The surface this binder covers is made mostly of β-strands, with a few loop residues among them. It belongs to a DUF2147 domain-containing protein from Mesorhizobium, and the binder is a helical minibinder of 78 residues.

Target sequence: MAACIFALPAKADPTHWIGDTVALRIMERGIICSAGPISLSLDGDALKAKLTASGIELSGALKSNETLEMNGRKGARIYNFTGKREKDLLRGSWIDAGSGCGGTWRAKPDDQATKAN

Starting binder sequence: SLEEFVREKRRELFNADDLEEALREIVRENPKLIREHGADLAPALVFGGLFNASKKGISPSRLWEIVDEEAKKIAEES

Computed backbone of the complex, before any changes:
């Protein structure tokens, strides 16, 4: 008798991604905005991320059309990250409504972390 | 220069009355730049629209849809 389909419930392990944020300016003012490394995990369609320098955590989802959105808050910082998955690349834009900063970001698979699982 | 172009278009998007049409027009009218630099250009243009989008209640994912839609048309024309 064939194995029951319910006996194969294991979900794929989360994938891990590593990248950087870049700060850009719309207005030419003297404000210096911080940017730096970002790490992400994708578990099914659930996204979690961390801005590794500041420790600020983000959460959100990858949608069926491969767009994504993540949000996070710590103190006066109010982050929104948006973007798109294209095969082995996550990329997009971000703003921090608290500081008025924003820019772009990108990430690629972190094969070392994923393979260790 | 490409940097000056992007900076100017970010300012246009920041101030646009009709943000969705402004973004669509920037992409549609610059097919060579989109074909050659689209991977870096698209995030920068979407960023340029994000503050205006917030004020107008337009979701960030809508800005990505517009860029993707117009870029796809450009790719199909080549």
């Amino acid at each position: 008798m064939a194995a029951c389909i319910f006996a194969l419930p294991a979900k794929a392990d989360p994938t891990h991604w590593i990248g950087d944020t870049v700060a850009l300016r719309i207005m030419e003012r003297g404000i210096i905005c911080s940017a730096g490394p970002i790490s992400l995990s994708l578990d099914g369609d659930a996204l979690k991320a961390k801005l590794t320098a500041s420790g600020i955590e983000l959460s959100g989802a990858l949608k069926s059309n491969e767009t994504l959105e993540m949000n996070g808050r710590k103190g006066a910082r109010i982050y929104n990250f948006t973007g798109k998955r294209e095969k082995d690349l996550l990329r997009g834009s971000w703003i921090d409504a608290g500081s008025g900063c924003g820019g772009t970001w990108r990430a690629k698979p972190d094969d070392q972390a994923t393979k260790a699982n | 220069s490409l940097e000056e172009f992007v900076r100017e278009k970010r300012r246009e998007l920041f101030n646009a009355d009709d943000l969705e049409e402004a973004l669509r027009e920037i992409v549609r009218e610059n097919p060579k730049l989109i074909r050659e630099h689209g991977a870096d250009l698209a995030p920068a243009l979407v960023f340029g629209g994000l503050f205006n989008a917030s004020k107008k209640g337009i979701s960030p994912s809508r800005l990505w849809e517009i860029v993707d839609e117009e870029a796809k048309k450009i790719a199909e024309e080549s």

On the target, L24, I26 and I95 form a hydrophobic patch beside a run of glycines, whose lack of side chains leaves the backbone exposed. Small polar residues such as T82, S93 and T104 lie nearby, along with the positively charged K84, R91 and R106. The binder lays its fourth helix across this surface, with further contacts from the first and fifth.

All structures and outcomes here come from computation, and none has been measured in an experiment. Each design makes one or two swaps in the parent, meaning the best design so far, and is compared with it.

## Design 1: P43N and F51W

With P43N and F51W, the binder is predicted to bind far worse. In the parent, P43 rests on the target's G92 and T104 and makes a backbone hydrogen bond to S93, while the binder's F51 lies against the target's I26, I95 and G100. The variant cannot be placed reliably, so its new contacts are unknown. Tryptophan may be too large for the phenylalanine's site, but the asparagine could also be responsible. Neither swap is kept.

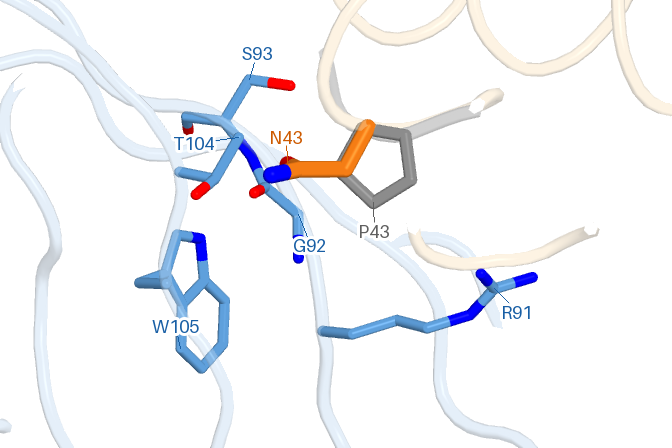
P43N near the target's R91, G92, S93 and T104, with the variant laid onto the parent's pose; in the close-ups the old side chain is gray, the new one orange and the target's residues blue. The close-ups each come from a single predicted structure, whose polar contacts are dashed; the description keeps to bonds found in a majority of the models.

## Design 2: R10K and F47I

The pair R10K and F47I is expected to hurt badly. The parent's R10 hydrogen-bonds to the backbone of the target's R25. Its F47 touches the target's L24, I26, I95, G102 and G103 and makes a backbone hydrogen bond to S93. A flat ring suits a surface floored with glycines, and the shorter, branched isoleucine probably cannot cover it. No dependable pose emerges to check this, and lysine's share is unknown. The parent stays.

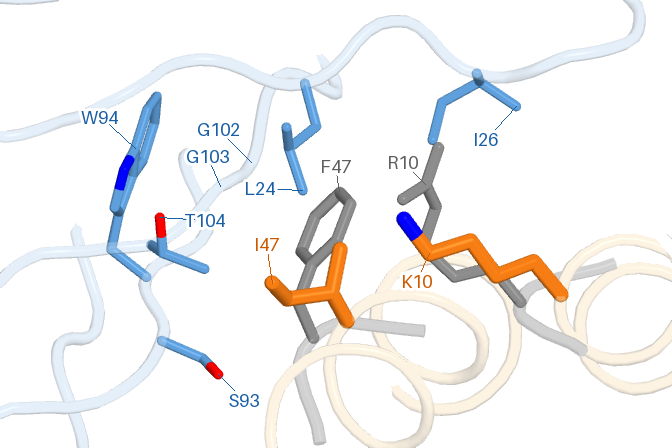
F47I and R10K, with target residues including L24, I26, S93, G102 and G103.

## Design 3: R10Y and D68R

Combining R10Y with D68R is predicted to be severely damaging. The binder's D68 forms a salt bridge with the target's K84, so an arginine there would replace attraction with like charges. Tyrosine, meanwhile, may not reproduce R10's hydrogen bond to the target's backbone. Both explanations are inferences, since the variant's position on the target is uncertain, and both swaps are dropped.

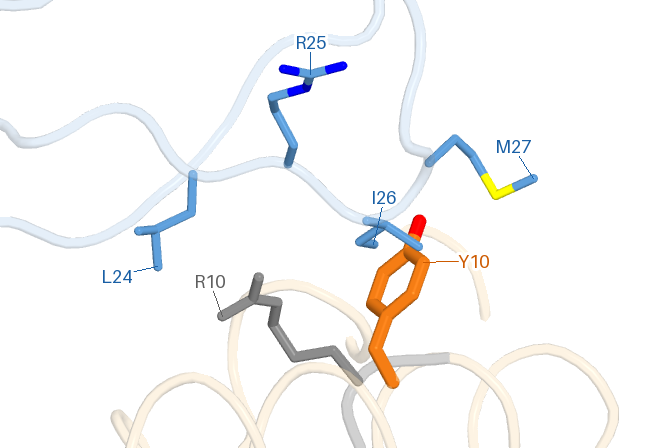
R10Y beside the target's L24, R25, I26 and M27, with the variant laid onto the parent's pose.

## Design 4: G38L and P60K

The modelled interface deteriorates sharply with G38L and P60K. The binder's G38 sits in a loop and only grazes the target's R91, while P60, in the fifth helix, rests on the target's T82. Glycine can adopt backbone angles that leucine resists, and lysine trades a compact ring for a long charged chain. Either could unsettle the fit, and the model offers no trustworthy arrangement to distinguish them. The parent is unchanged.

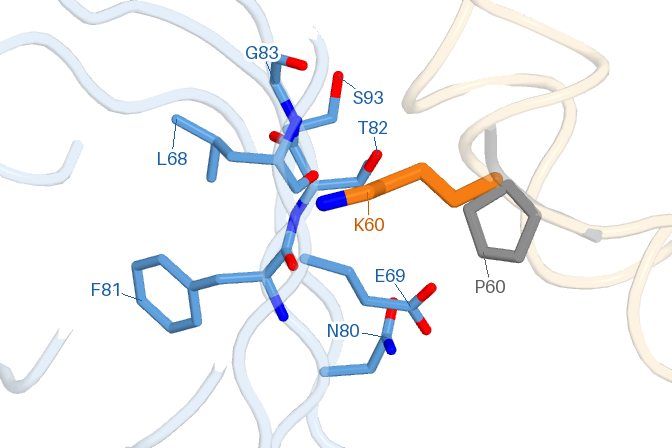
P60K near the target's E69, N80, T82 and S93, with the variant laid onto the parent's pose.

## Design 5: V46Q

On its own, V46Q is predicted to impair binding greatly. Valine in the binder's fourth helix lies against the target's S93, and with glutamine the complex loses any well-defined pose. Because this is a single swap, the loss can be assigned to position 46. The likely reason is that the helix runs close to the strand here, leaving little room for a longer, polar side chain. Valine is retained.

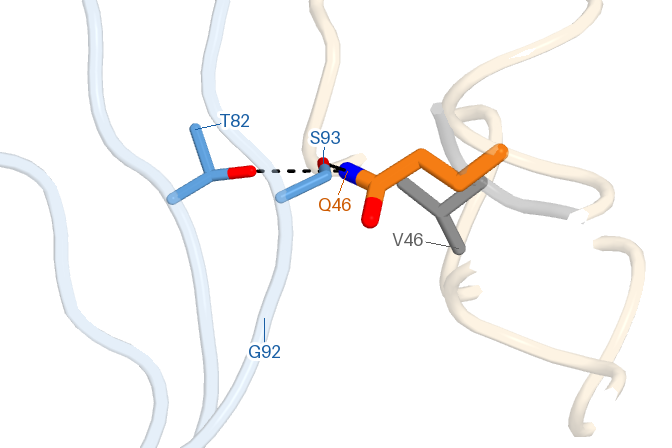
V46Q with the target's T82, G92 and S93.

## Design 6: R7L and P43S

The design carrying R7L and P43S is predicted to bind worse. The binder's R7 has no consistent contact with the target, whereas P43 sits on the target's G92 and T104. Serine might fill that space less well, though leucine could act indirectly through the binder's first helix. The variant's placement is too uncertain to say, and it is set aside.

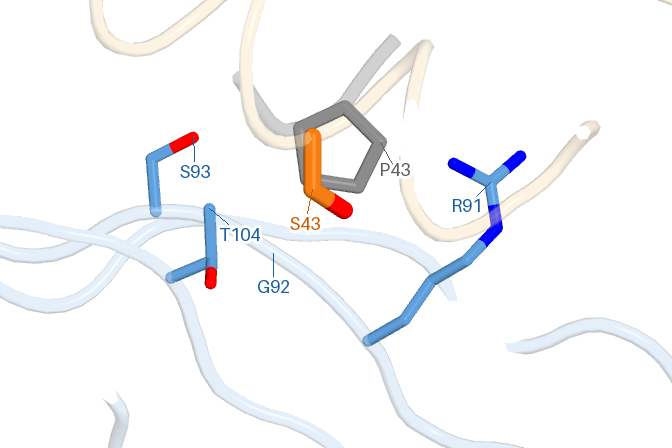
P43S with the target's R91, G92, S93 and T104.

## Design 7: L33R and P43D

Together, L33R and P43D are predicted to be advantageous. Binder position 33 makes no steady contact with the target before or after. D43 keeps the proline's contacts with the target's G92 and T104 and the backbone hydrogen bond to S93, and adds a salt bridge to R91. The binder's A39 also settles against R91, while its F14 loses contact with the target's I26.

A negative charge suits this arginine-bearing part of the target, which could explain why aspartate fares differently from the neutral asparagine and serine. Each came with a different second swap, however, so the comparison is only suggestive. This design becomes the parent.

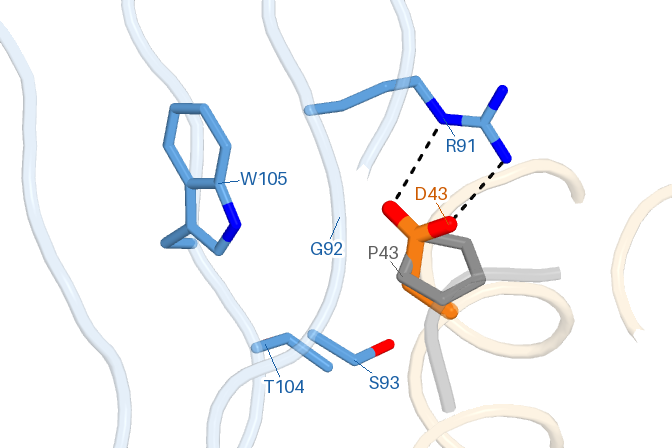
P43D with the target's R91, G92, S93, T104 and W105.

## Design 8: A44V

The modelled interface improves greatly with A44V. Alanine at this binder position only brushes the target's L24 and T104, while valine packs against L24. Its two extra methyl groups appear to fill a gap at the edge of the hydrophobic patch, next to the binder's F47. With no accompanying swap, the gain belongs to V44, which joins the parent.

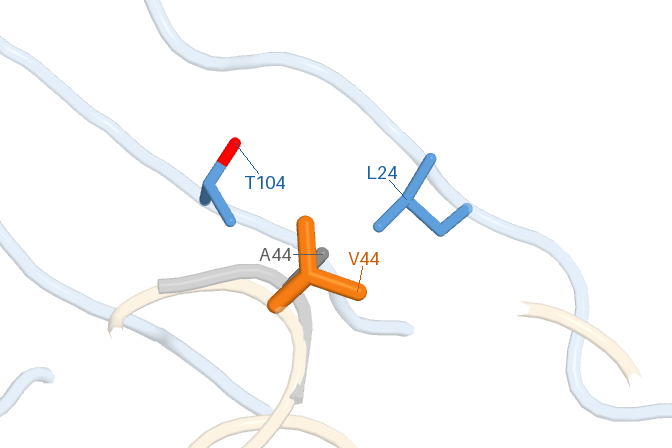
A44V with the target's L24 and T104.

## Design 9: E25R and I74V

The swaps E25R and I74V are predicted to be tolerated, with essentially no change. They lie in the binder's second and fifth helices, and neither position holds a contact with the target in either design. Even a charge reversal can apparently pass unnoticed away from the interface. With nothing gained, the parent remains as it is.

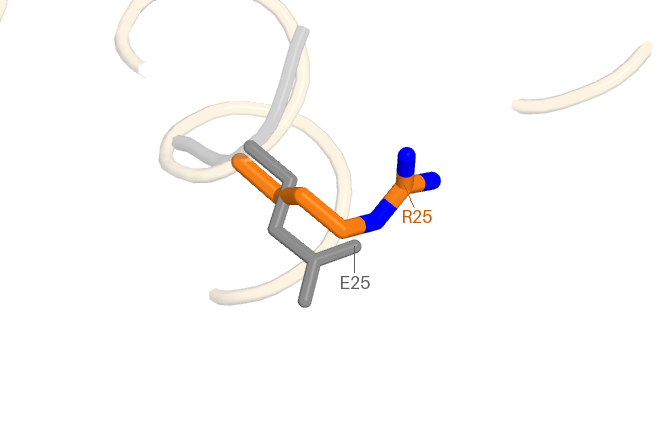
E25R, with no target residue close enough to be drawn.

## Design 10: A39Y and V44L

Introducing A39Y and V44L is expected to hurt considerably. Y39 keeps alanine's contact with the target's R91 and adds packing and a hydrogen bond with E86. L44 lies against the target's T104 and gives up valine's contact with L24. Elsewhere, the binder's F14 picks up the target's M27, and its F51 picks up A97.

New contacts, then, do not guarantee a better prediction. Losing L24 is a plausible cause, given what valine achieved, but the bulky tyrosine may also shift the helix. Both swaps are discarded.

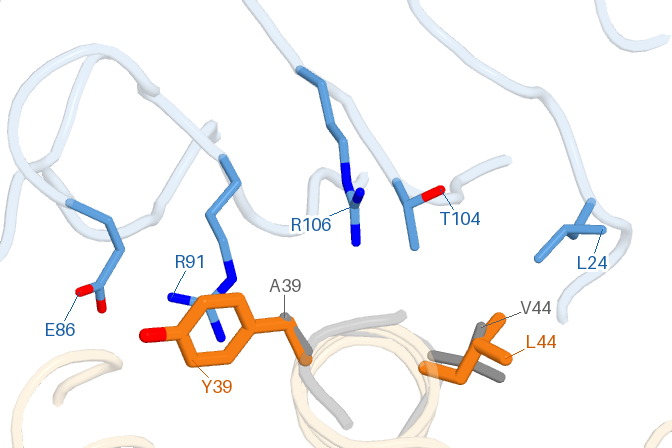
A39Y and V44L with the target's L24, E86, R91, T104 and R106.

## Design 11: R10Y and L50Y

R10Y, now paired with L50Y, is predicted to be highly damaging. In this parent, R10 only skims the target's L24 and R25, but L50 nestles among the target's T82, S93, W94 and I95. A rigid tyrosine ring may not fit the leucine's space. The variant has no reliable pose, and R10Y has now appeared in two poorly scoring pairs, so it too remains a suspect. Neither is carried forward.

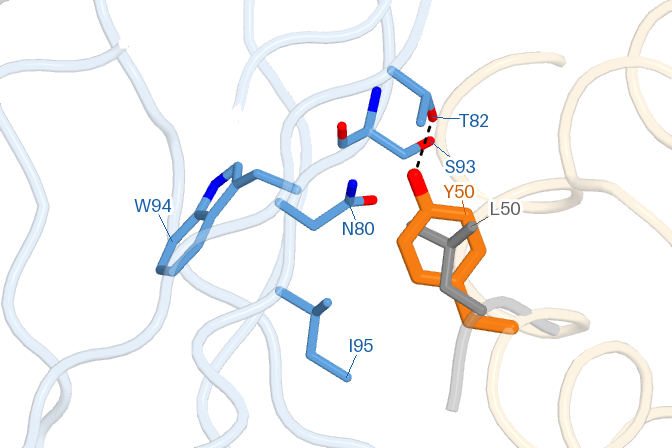
L50Y with the target's N80, T82, S93, W94 and I95.

## Design 12: R10I and S54E

With R10I and S54E, the binder is predicted to bind better. Position 10 exchanges arginine's faint contacts with the target's L24 and R25 for a faint one with I26. At position 54, where serine had no steady partner, glutamate just reaches the target's N80 and I95. Isoleucine may suit the rim of the hydrophobic patch, and glutamate generally favors a helix more than serine does, but such light contacts do not really explain the gain. Both swaps pass into the new parent.

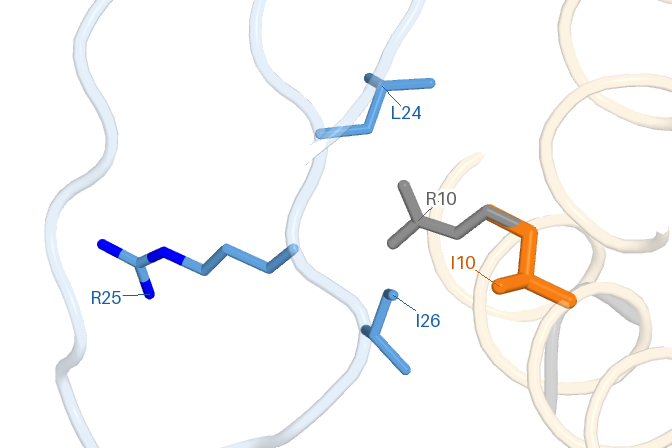
R10I with the target's L24, R25 and I26.

## Design 13: L50M and F51K

Making L50M and F51K is predicted to impair binding severely. M50 preserves the leucine's contacts and also reaches the target's N80. The binder's F51 had packed against the target's I26, I95, D96 and G100, whereas K51 makes only glancing contact with M27, I95 and G100. The contacts point toward the lysine, which replaces a broad nonpolar ring with a thin, charged chain, although methionine is not tested alone. The parent keeps L50 and F51.

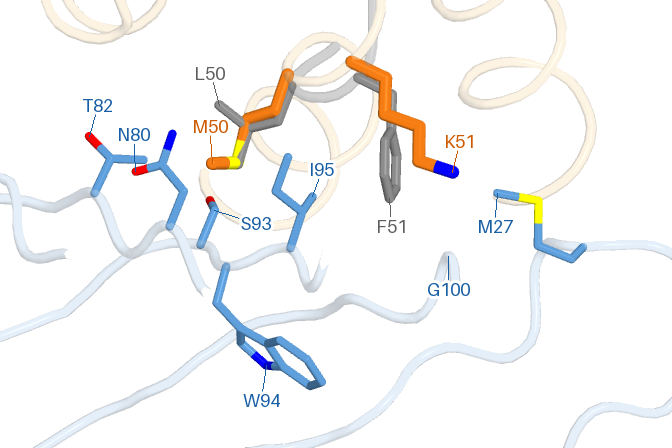
L50M and F51K with target residues including M27, N80, T82, I95 and G100.

## Design 14: S61K and W64N

Under S61K and W64N, the modelled interface deteriorates drastically. The parent's S61 hydrogen-bonds to the target's K63 and T67. Its W64 spreads over the target's T67, T82, G83, K84 and G92, with a hydrogen bond to T82. Asparagine cannot cover that area, and lysine would bring a positive charge near K63. Either could cost the fifth helix its hold, though no credible pose shows what happens. The pair is rejected.

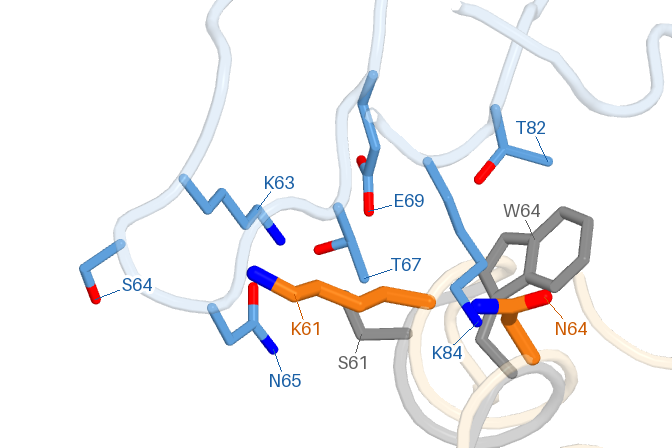
W64N and S61K near the target's K63, T67, T82 and K84, with the variant laid onto the parent's pose.

## Design 15: I10W and V46H

The variant with I10W and V46H is predicted to bind much worse. Both parent residues touch the target lightly, I10 at I26 and V46 at T82 and S93. A light contact need not mean spare room: histidine, like glutamine earlier, may crowd position 46, and tryptophan is a large addition at position 10. The model cannot settle on a placement, and the parent stands.

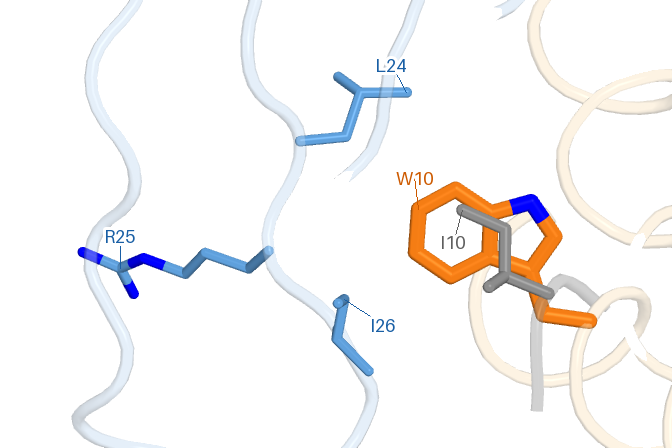
I10W with the target's L24, R25 and I26.

## Design 16: A39L and F47W

A39L with F47W is expected to hurt a great deal. The binder's A39 sits against the target's R91, and F47 still spans the hydrophobic patch and the target's G102 and G103. Both swaps add bulk where the fit may already be close, and the resulting pose is unreliable. The earlier replacements at these positions also fared badly, though always in pairs. Neither swap is adopted.

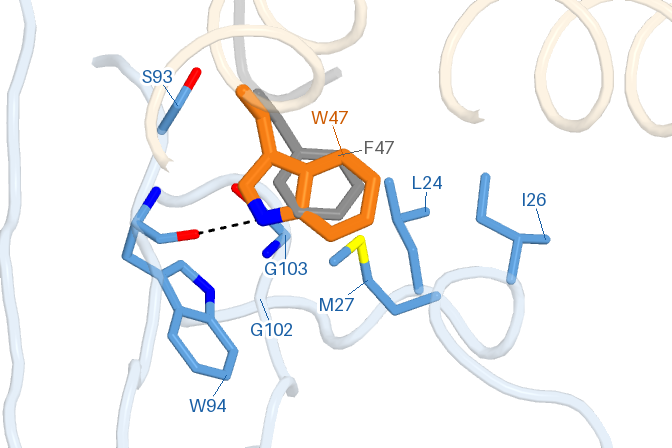
F47W with target residues including L24, I26, S93, G102 and G103.

## The best design and what the target wants

The best design overall is design 12, which carries R10I, L33R, P43D, A44V and S54E. It is predicted to bind far better than the starting binder, and its interface is modelled with confidence.

Final binder sequence: SLEEFVREKIRELFNADDLEEALREIVRENPKRIREHGADLADVLVFGGLFNAEKKGISPSRLWEIVDEEAKKIAEES

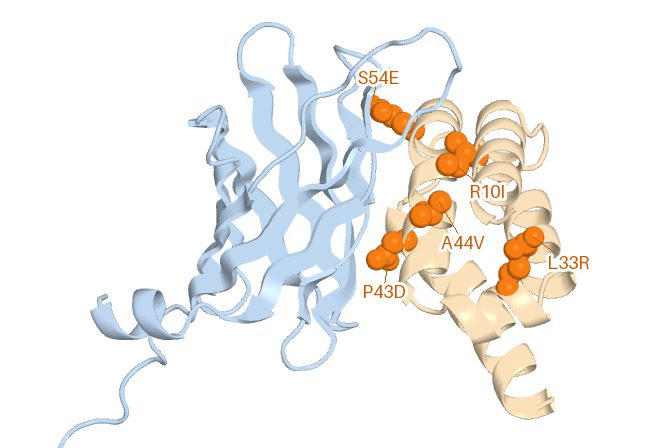
The whole final complex, with the target pale blue, the binder pale orange and the side chains that differ from the start shown as orange spheres.

The predictions favor a closely fitted nonpolar face on the binder's fourth helix. F47 and F51 lay flat rings over the target's hydrophobic patch and neighboring glycines, L50 covers the target's S93 to I95, and V44 meets its L24. Valine at binder positions 44 and 46 has the clearest support, since each was examined by a single swap.

Around that face, the predictions favor acidic side chains opposite the target's basic ones. In the final model, the binder's D40 pairs with the target's R106, D43 with both R91 and R106, and D68 with K84. The binder's fifth helix adds a compact P60 against the target's E69 and T82, a small hydrogen-bonding S61, and the broad ring of W64. I10, R33 and E54 belong to improved designs, but their individual value is unresolved.

The predictions argue against extra bulk at binder positions 39, 44, 46, 47, 50 and 51, a smaller side chain at 47 or 64, and positive charge at 51, 60, 61 or 68. Most of these cautions come from paired swaps and are provisional for any one position. Overall, the modelled target favors side chains that fill small gaps and complement its charges while leaving the central packing intact.